User: The target is a VOC family protein from Alphaproteobacteria: MGEGTHVAFRVENRAMVHAFHAAGLRAGGKDNGAPGLRPRYGASYYAAFILDPDGINVEAVCYAMEEPSASVDGDAP

The starting antibody Fv, with its heavy chain (HC) and light chain (LC) each numbered sequentially, is: VH: QVQLVQSGAEVKKPGASVKVSCKAFGYTFTDFYMHWVRQAPGQGLEWVGWIVPEAGYPKYAQKFQGRVTMTRDTSISTAYMELSRLRSDDTAVYYCAREDVSNYGTYLGVWGQGTMVTVSS VL: DIQMTQSPSSVSASVGDRVTIACRASQDIYNELNWYQQRPGKAPQLLIYAASYLHSGVPSRFSGSGSGTDFTLTINSLQPEDFATYYCQQDLSEPYTFGGGTKLEIK

Advisor: All structures and outcomes here are computed, not measured, with each effect judged by comparing the scores of predicted interfaces.

User: What does HC S102D do?

Advisor: It leaves the score about level, so the starting design remains the parent, the best so far. In CDR-H3, serine and aspartate both only graze target Arg14. A backbone hydrogen bond appears from HC Tyr104 to that arginine, without evident benefit.

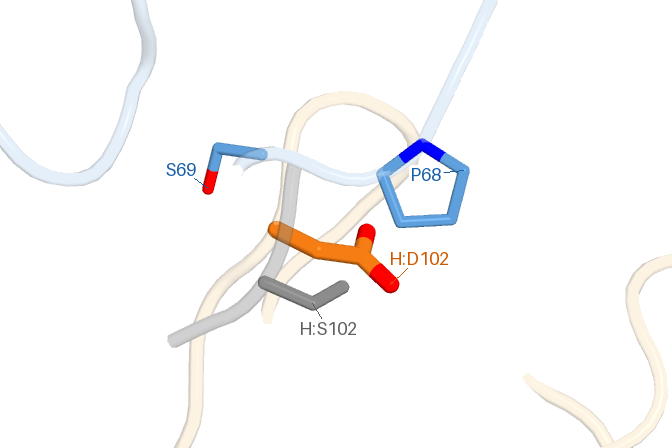
HC S102D with target Pro68 and Ser69, showing the old side chain in gray, the new one in orange and the target residues in blue. Here and below, any dashes link polar atoms that lie close in one sampled model; some don't hold up in repeat predictions, and the text doesn't count them.

User: And LC Y49T?

Advisor: The calculation is indifferent, and the parent stays. Neither residue makes a lasting target contact from this framework position, which may be why the ring is dispensable.

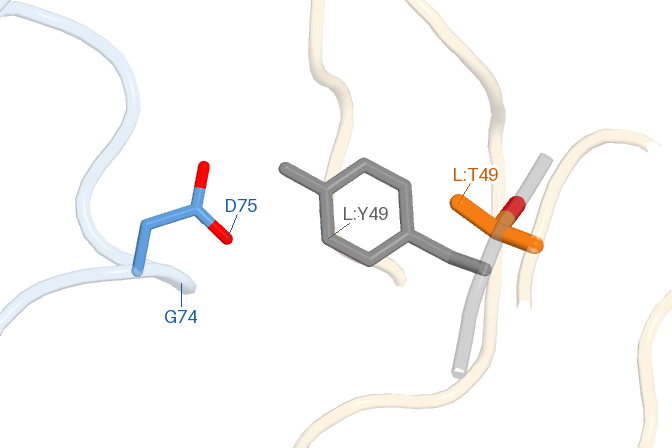
LC Y49T with target Gly74 and Asp75.

User: How does LC N31K fare?

Advisor: It is favored by the calculation and becomes the parent. This CDR-L1 position gains a positive charge, but neither asparagine nor lysine steadily touches the target, so the contacts do not explain the gain.

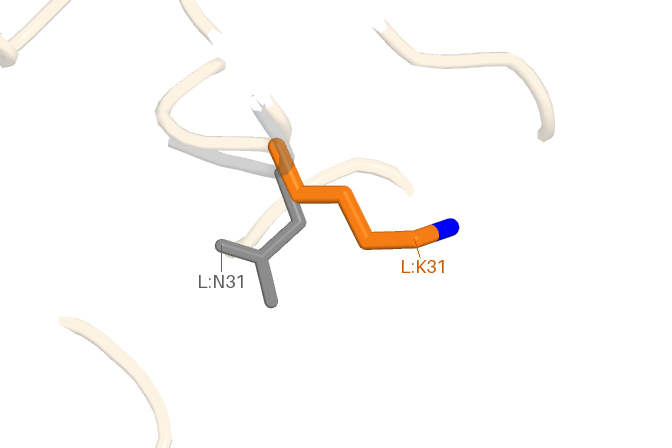
LC N31K, with no target residue near enough to draw.

User: What about HC S102A with LC Y53S and Y96F?

Advisor: That design is inferior by the score. HC Ala102 still grazes target Arg14, while LC positions 53 and 96 lose faint contacts with target Glu67 and Ala34. Elsewhere, target Arg14 gains a salt bridge to LC Glu32 but loses a hydrogen bond to the HC Asn103 backbone. No single mutation can be blamed.

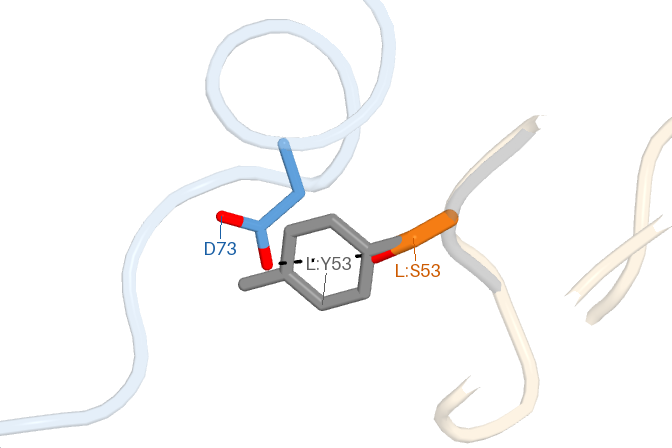
LC Y53S with target Asp73, the parent overlaid on the new pose.

User: What happens with HC V101F?

Advisor: The calculation disfavors it. Valine in CDR-H3 rests against target Arg14 and His18, and the larger phenylalanine also reaches Ala15 on that helix. However, the pose shifts and HC Trp50 leaves target His21, suggesting that this parent accommodates the ring at a cost.

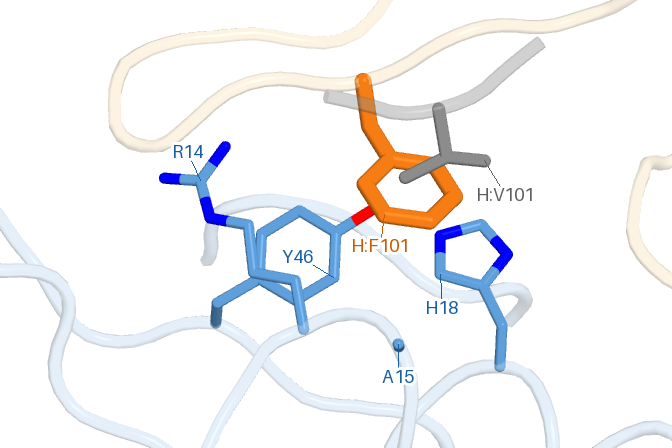
HC V101F with target Arg14, Ala15, His18 and Tyr46.

User: And HC Y33W?

Advisor: It is far inferior by the score. In CDR-H1, tyrosine lies against target His21 and hydrogen-bonds to it and to the backbone of target His18. Tryptophan is bulkier and lacks the hydroxyl, which plausibly spoils that fit, though the new complex is too uncertain to inspect.

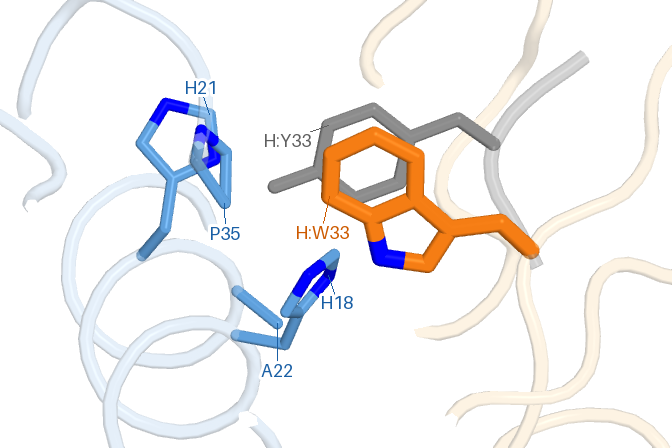
HC Y33W with target His18, His21, Ala22 and Pro35.

User: What does HC V101N give?

Advisor: This design is strongly disfavored. Asparagine keeps contact with target His18 and adds a hydrogen bond to it, but gives up valine's packing against target Arg14. HC Tyr57 also loses its contact with target Lys30 and its bond to the target Asp31 backbone. A polar amide seems a poor replacement for nonpolar surface here.

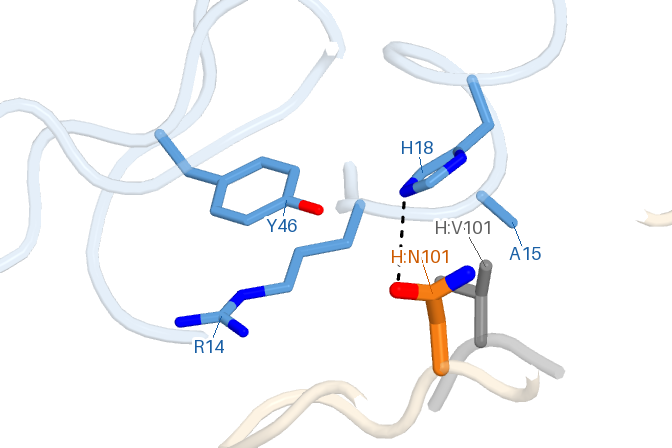
HC V101N with target Arg14, Ala15, His18 and Tyr46.

User: How about HC A55R and K59H with LC Y53N?

Advisor: The calculation heavily disfavors them. In the parent's CDR-H2, HC Ala55 nestles against target Leu25 and Arg26, and HC Lys59 forms a salt bridge with target Asp31. LC Tyr53 merely brushes target Glu67. The variant cannot be placed reliably, but arginine could crowd and repel target Arg26, and mostly neutral histidine could forfeit the bridge.

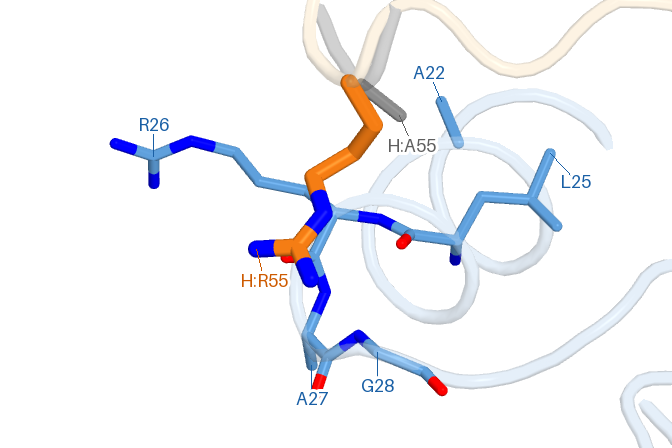
HC A55R overlaid on the parent's pose, with target Ala22, Leu25 and Arg26.

User: What about HC M34L, S102D and N103D?

Advisor: The design is superior by the score, and all three carry forward. HC Leu34, like the methionine, has no steady target contact. HC Asp102 grazes target Arg14, while HC Asp103 keeps the hydrogen bond from its own backbone to that arginine but loses the one to the arginine's backbone. HC Tyr33 gains a bond to the target Ala22 backbone, and HC Trp50 meets target Asp31. Negative charge near an arginine may help, although S102D alone was neutral earlier and the credit cannot be divided.

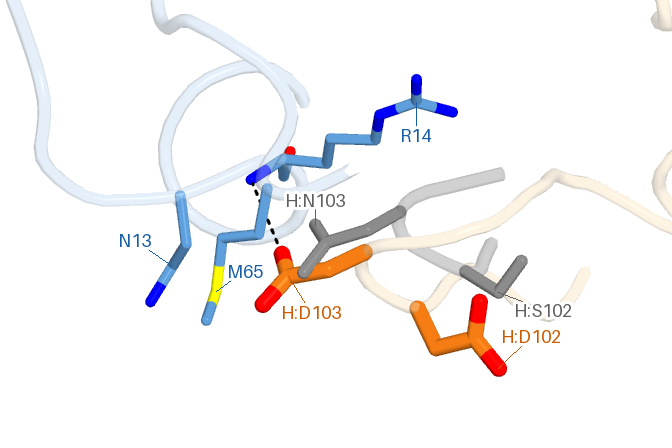
HC N103D and S102D with target Asn13, Arg14 and Met65.

User: And HC E54M and D103Y with LC Y96T?

Advisor: Together they are disfavored. HC Met54 keeps glutamate's contact with target Arg26 and adds target Ala22. HC Tyr103 trades the backbone bond to target Arg14 for packing against target Met65, and LC Thr96 loses a slight touch on target Ala34. Removing acidic groups near the target's arginines may outweigh the added packing.

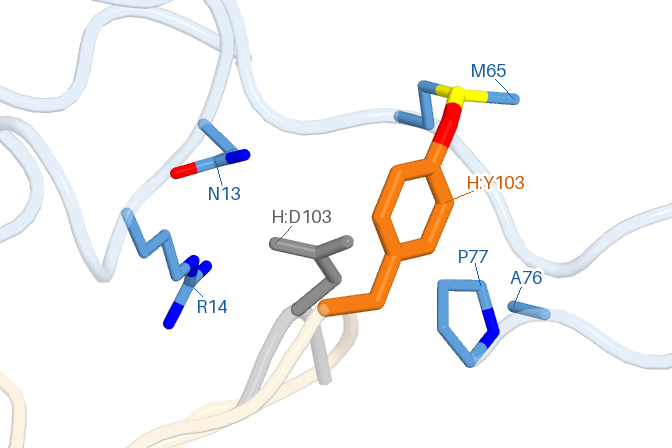
HC D103Y with target Asn13, Arg14 and Met65.

User: What do LC L92F, S93G and E94D do?

Advisor: This CDR-L3 design is inferior to the parent by the score. LC Phe92 meets target Pro39 as leucine does, position 93 stays out of steady contact, and LC Asp94 withdraws from the like charge of target Asp31. That relief may be outweighed by glycine's flexibility, or by HC Tyr33 losing its bond to target Ala22 and HC Trp50 leaving target His21.

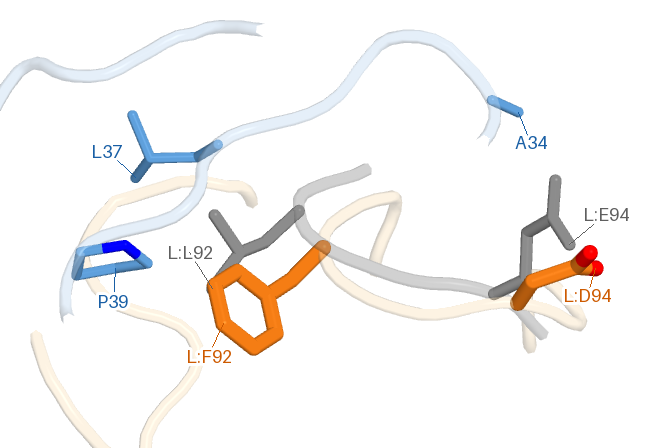
LC L92F and E94D with target Ala34, Leu37 and Pro39.

User: How does HC Y57V compare?

Advisor: It is disfavored by the calculation. This CDR-H2 tyrosine spans target Leu25, Lys30 and Asp31 and hydrogen-bonds to the Asp31 backbone. Valine retains only the leucine contact, apparently being too short to reach the target strand.

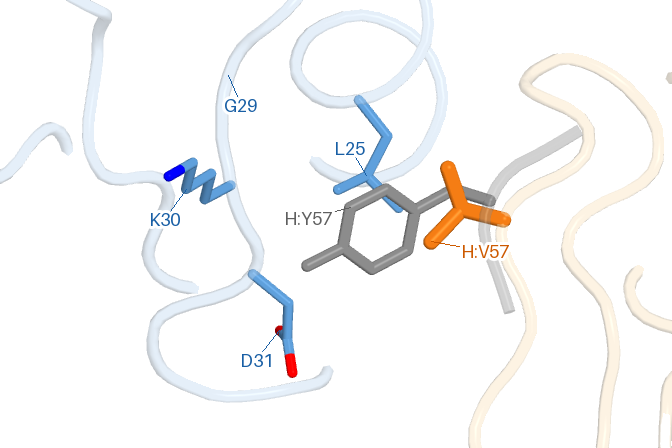
HC Y57V with target Leu25, Gly29, Lys30 and Asp31.

User: What about HC T106Y with LC Y30M and Y96L?

Advisor: By the score, that design is much inferior. HC Thr106 in CDR-H3 hydrogen-bonds to target Tyr46, whereas its replacement only skims that residue and target Pro35. LC Met30 preserves the contacts with target Leu37 and Pro39 and adds Ala43, while LC Leu96 loses a faint contact with target Ala34. The lost bond or the missing LC Tyr30 ring might matter, but neither is isolated.

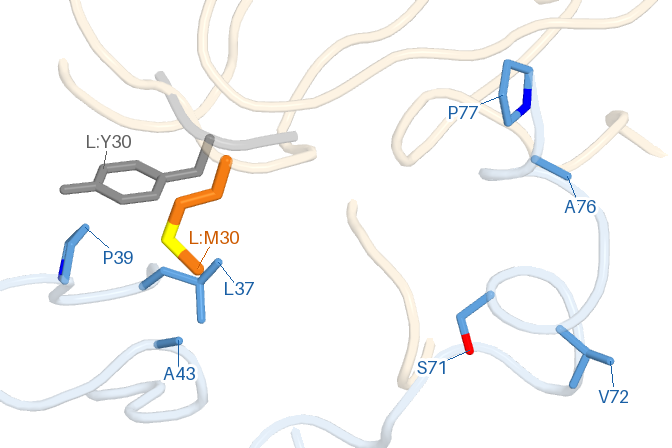
LC Y30M with target Leu37, Pro39 and Ala43.

User: What does HC V101F do on the current parent?

Advisor: It scores about the same and is not adopted. Valine here contacts target Ala15 and His18, and phenylalanine adds target Arg14, which also bonds to the HC Asp102 backbone. HC Tyr33 loses its bonds to the target backbone at His18 and Ala22, so gains and losses may cancel.

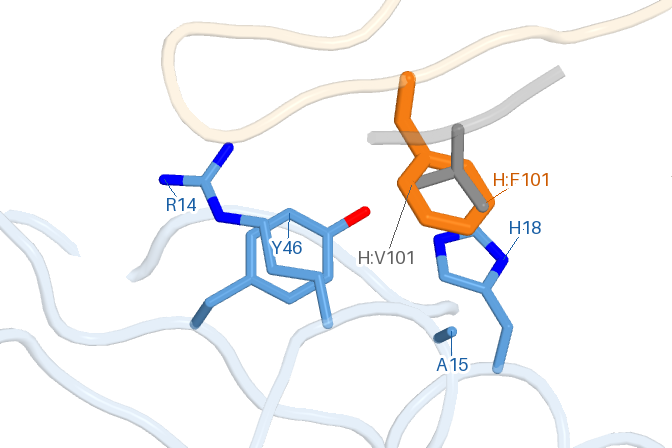
HC V101F with target Arg14, Ala15, His18 and Tyr46.

User: And HC W50K, D103Q and T106L?

Advisor: They are strongly disfavored. In the parent, HC Trp50 in CDR-H2 covers target His21, Asp31 and Ala34, the HC Asp103 backbone bonds to target Arg14, and HC Thr106 bonds to target Tyr46. No trustworthy arrangement emerges for the variant. Replacing a broad ring with charged lysine is a plausible cause, though unproven.

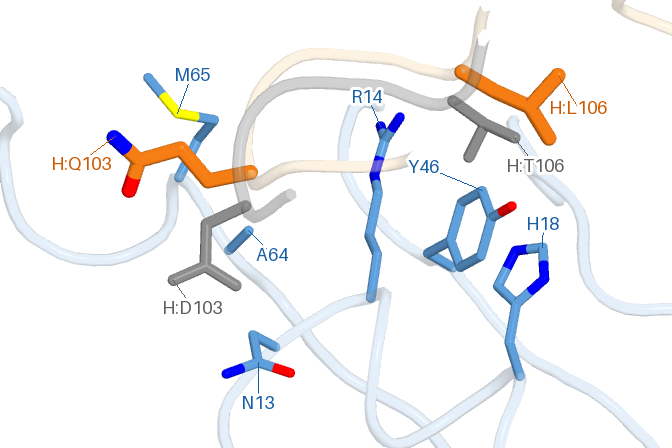
HC D103Q and T106L with target Arg14, His18, Tyr46 and Met65.

User: How do HC E54A and A55S with LC E94D fare?

Advisor: The result is far inferior by the score. HC Ala54 scarcely reaches target Arg26, against which glutamate packs, while HC Ser55 keeps alanine's contacts with target Leu25 and Arg26 but brings a hydroxyl beside the leucine. LC Asp94 again retreats from target Asp31, and LC Leu92 loses target Pro39. A poorer fit along the helix may contribute.

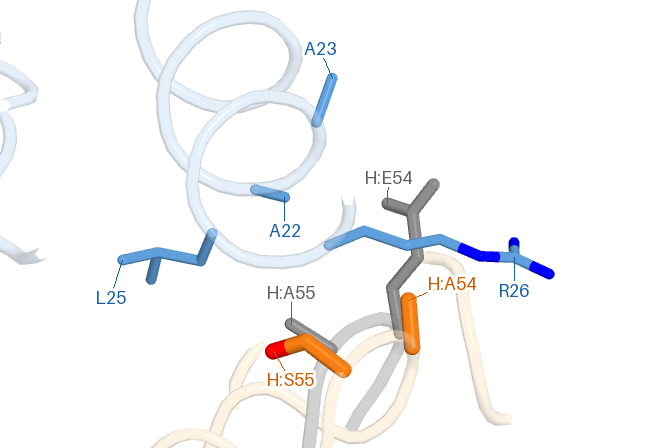
HC A55S and E54A with target Ala22, Ala23, Leu25 and Arg26.

User: What about HC V101F and T106L with LC Y96K?

Advisor: The calculation favors this design, making it the parent. HC Phe101 adds target Arg14 to valine's contacts with Ala15 and His18, and the HC Asp102 backbone bonds to that arginine. HC Leu106 exchanges threonine's hydrogen bond to target Tyr46 for light contacts with target His18, Pro35, Gly36 and Tyr46. LC Lys96 loses tyrosine's faint touch on target Ala34 and has no steady target partner. Since V101F alone is neutral on the same parent, one or both companions appear necessary.

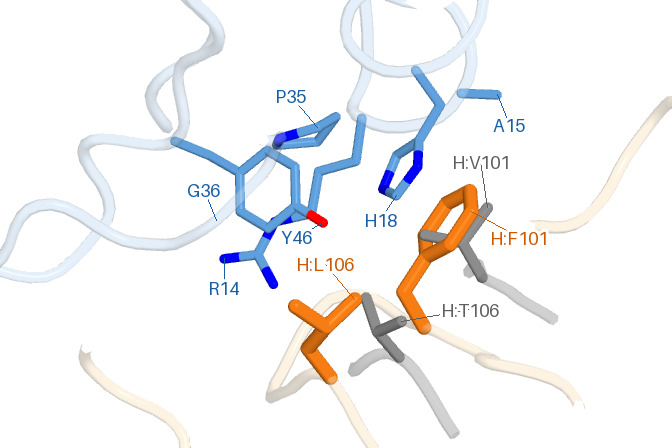
HC V101F and T106L with target Arg14, Ala15, His18, Pro35, Gly36 and Tyr46.

User: And HC Y57W?

Advisor: It is inferior by the score, so tyrosine stays. Tryptophan still covers target Leu25, Lys30 and Asp31 but lacks the hydrogen bond to the Asp31 backbone. Valine loses that bond too, suggesting that tyrosine's hydroxyl matters as well as its reach.

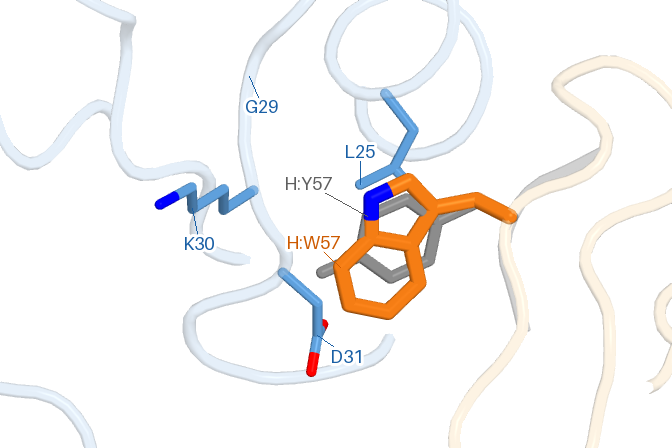
HC Y57W with target Leu25, Gly29, Lys30 and Asp31.

User: Which design is best overall?

Advisor: The one carrying HC M34L, V101F, S102D, N103D and T106L with LC N31K and Y96K. It is far superior to the start by the score, and its interface is confidently predicted: VH: QVQLVQSGAEVKKPGASVKVSCKAFGYTFTDFYLHWVRQAPGQGLEWVGWIVPEAGYPKYAQKFQGRVTMTRDTSISTAYMELSRLRSDDTAVYYCAREDFDDYGLYLGVWGQGTMVTVSS VL: DIQMTQSPSSVSASVGDRVTIACRASQDIYKELNWYQQRPGKAPQLLIYAASYLHSGVPSRFSGSGSGTDFTLTINSLQPEDFATYYCQQDLSEPKTFGGGTKLEIK

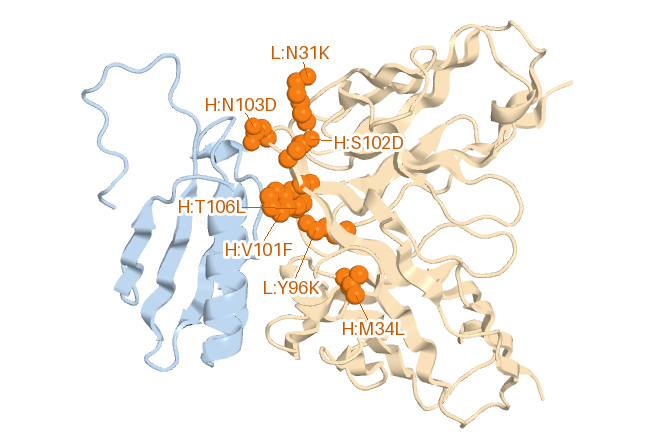
The whole final complex, with the target in pale blue, the binder in pale orange and the mutated side chains as orange spheres.

User: What does this target want from a binder?

Advisor: The predictions favor aromatic residues that both pack and hydrogen-bond: HC Tyr33 at target His21, and HC Tyr57 across target Leu25, Lys30 and Asp31. Single mutations support both. Combined mutations suggest, less directly, keeping HC Trp50 over target Asp31 and Ala34, positive HC Lys59 beside that aspartate, and long HC Glu54 and small HC Ala55 against target Arg26. LC Tyr30 and Leu92 supply packing at target Pro39.

Around target Arg14 and His18, the predictions favor a nonpolar HC residue 101 followed by aspartates whose backbones bond to the arginine. Phenylalanine at 101 depends on its surroundings, and is part of a gain only alongside HC Leu106 and LC Lys96. LC Lys31 is favored without a clear contact.

The changes to avoid, by these predictions, are tryptophan at HC 33 or 57, a short side chain at HC 57, a polar amide at HC 101 and, more tentatively, positive charge at HC 50 or 55.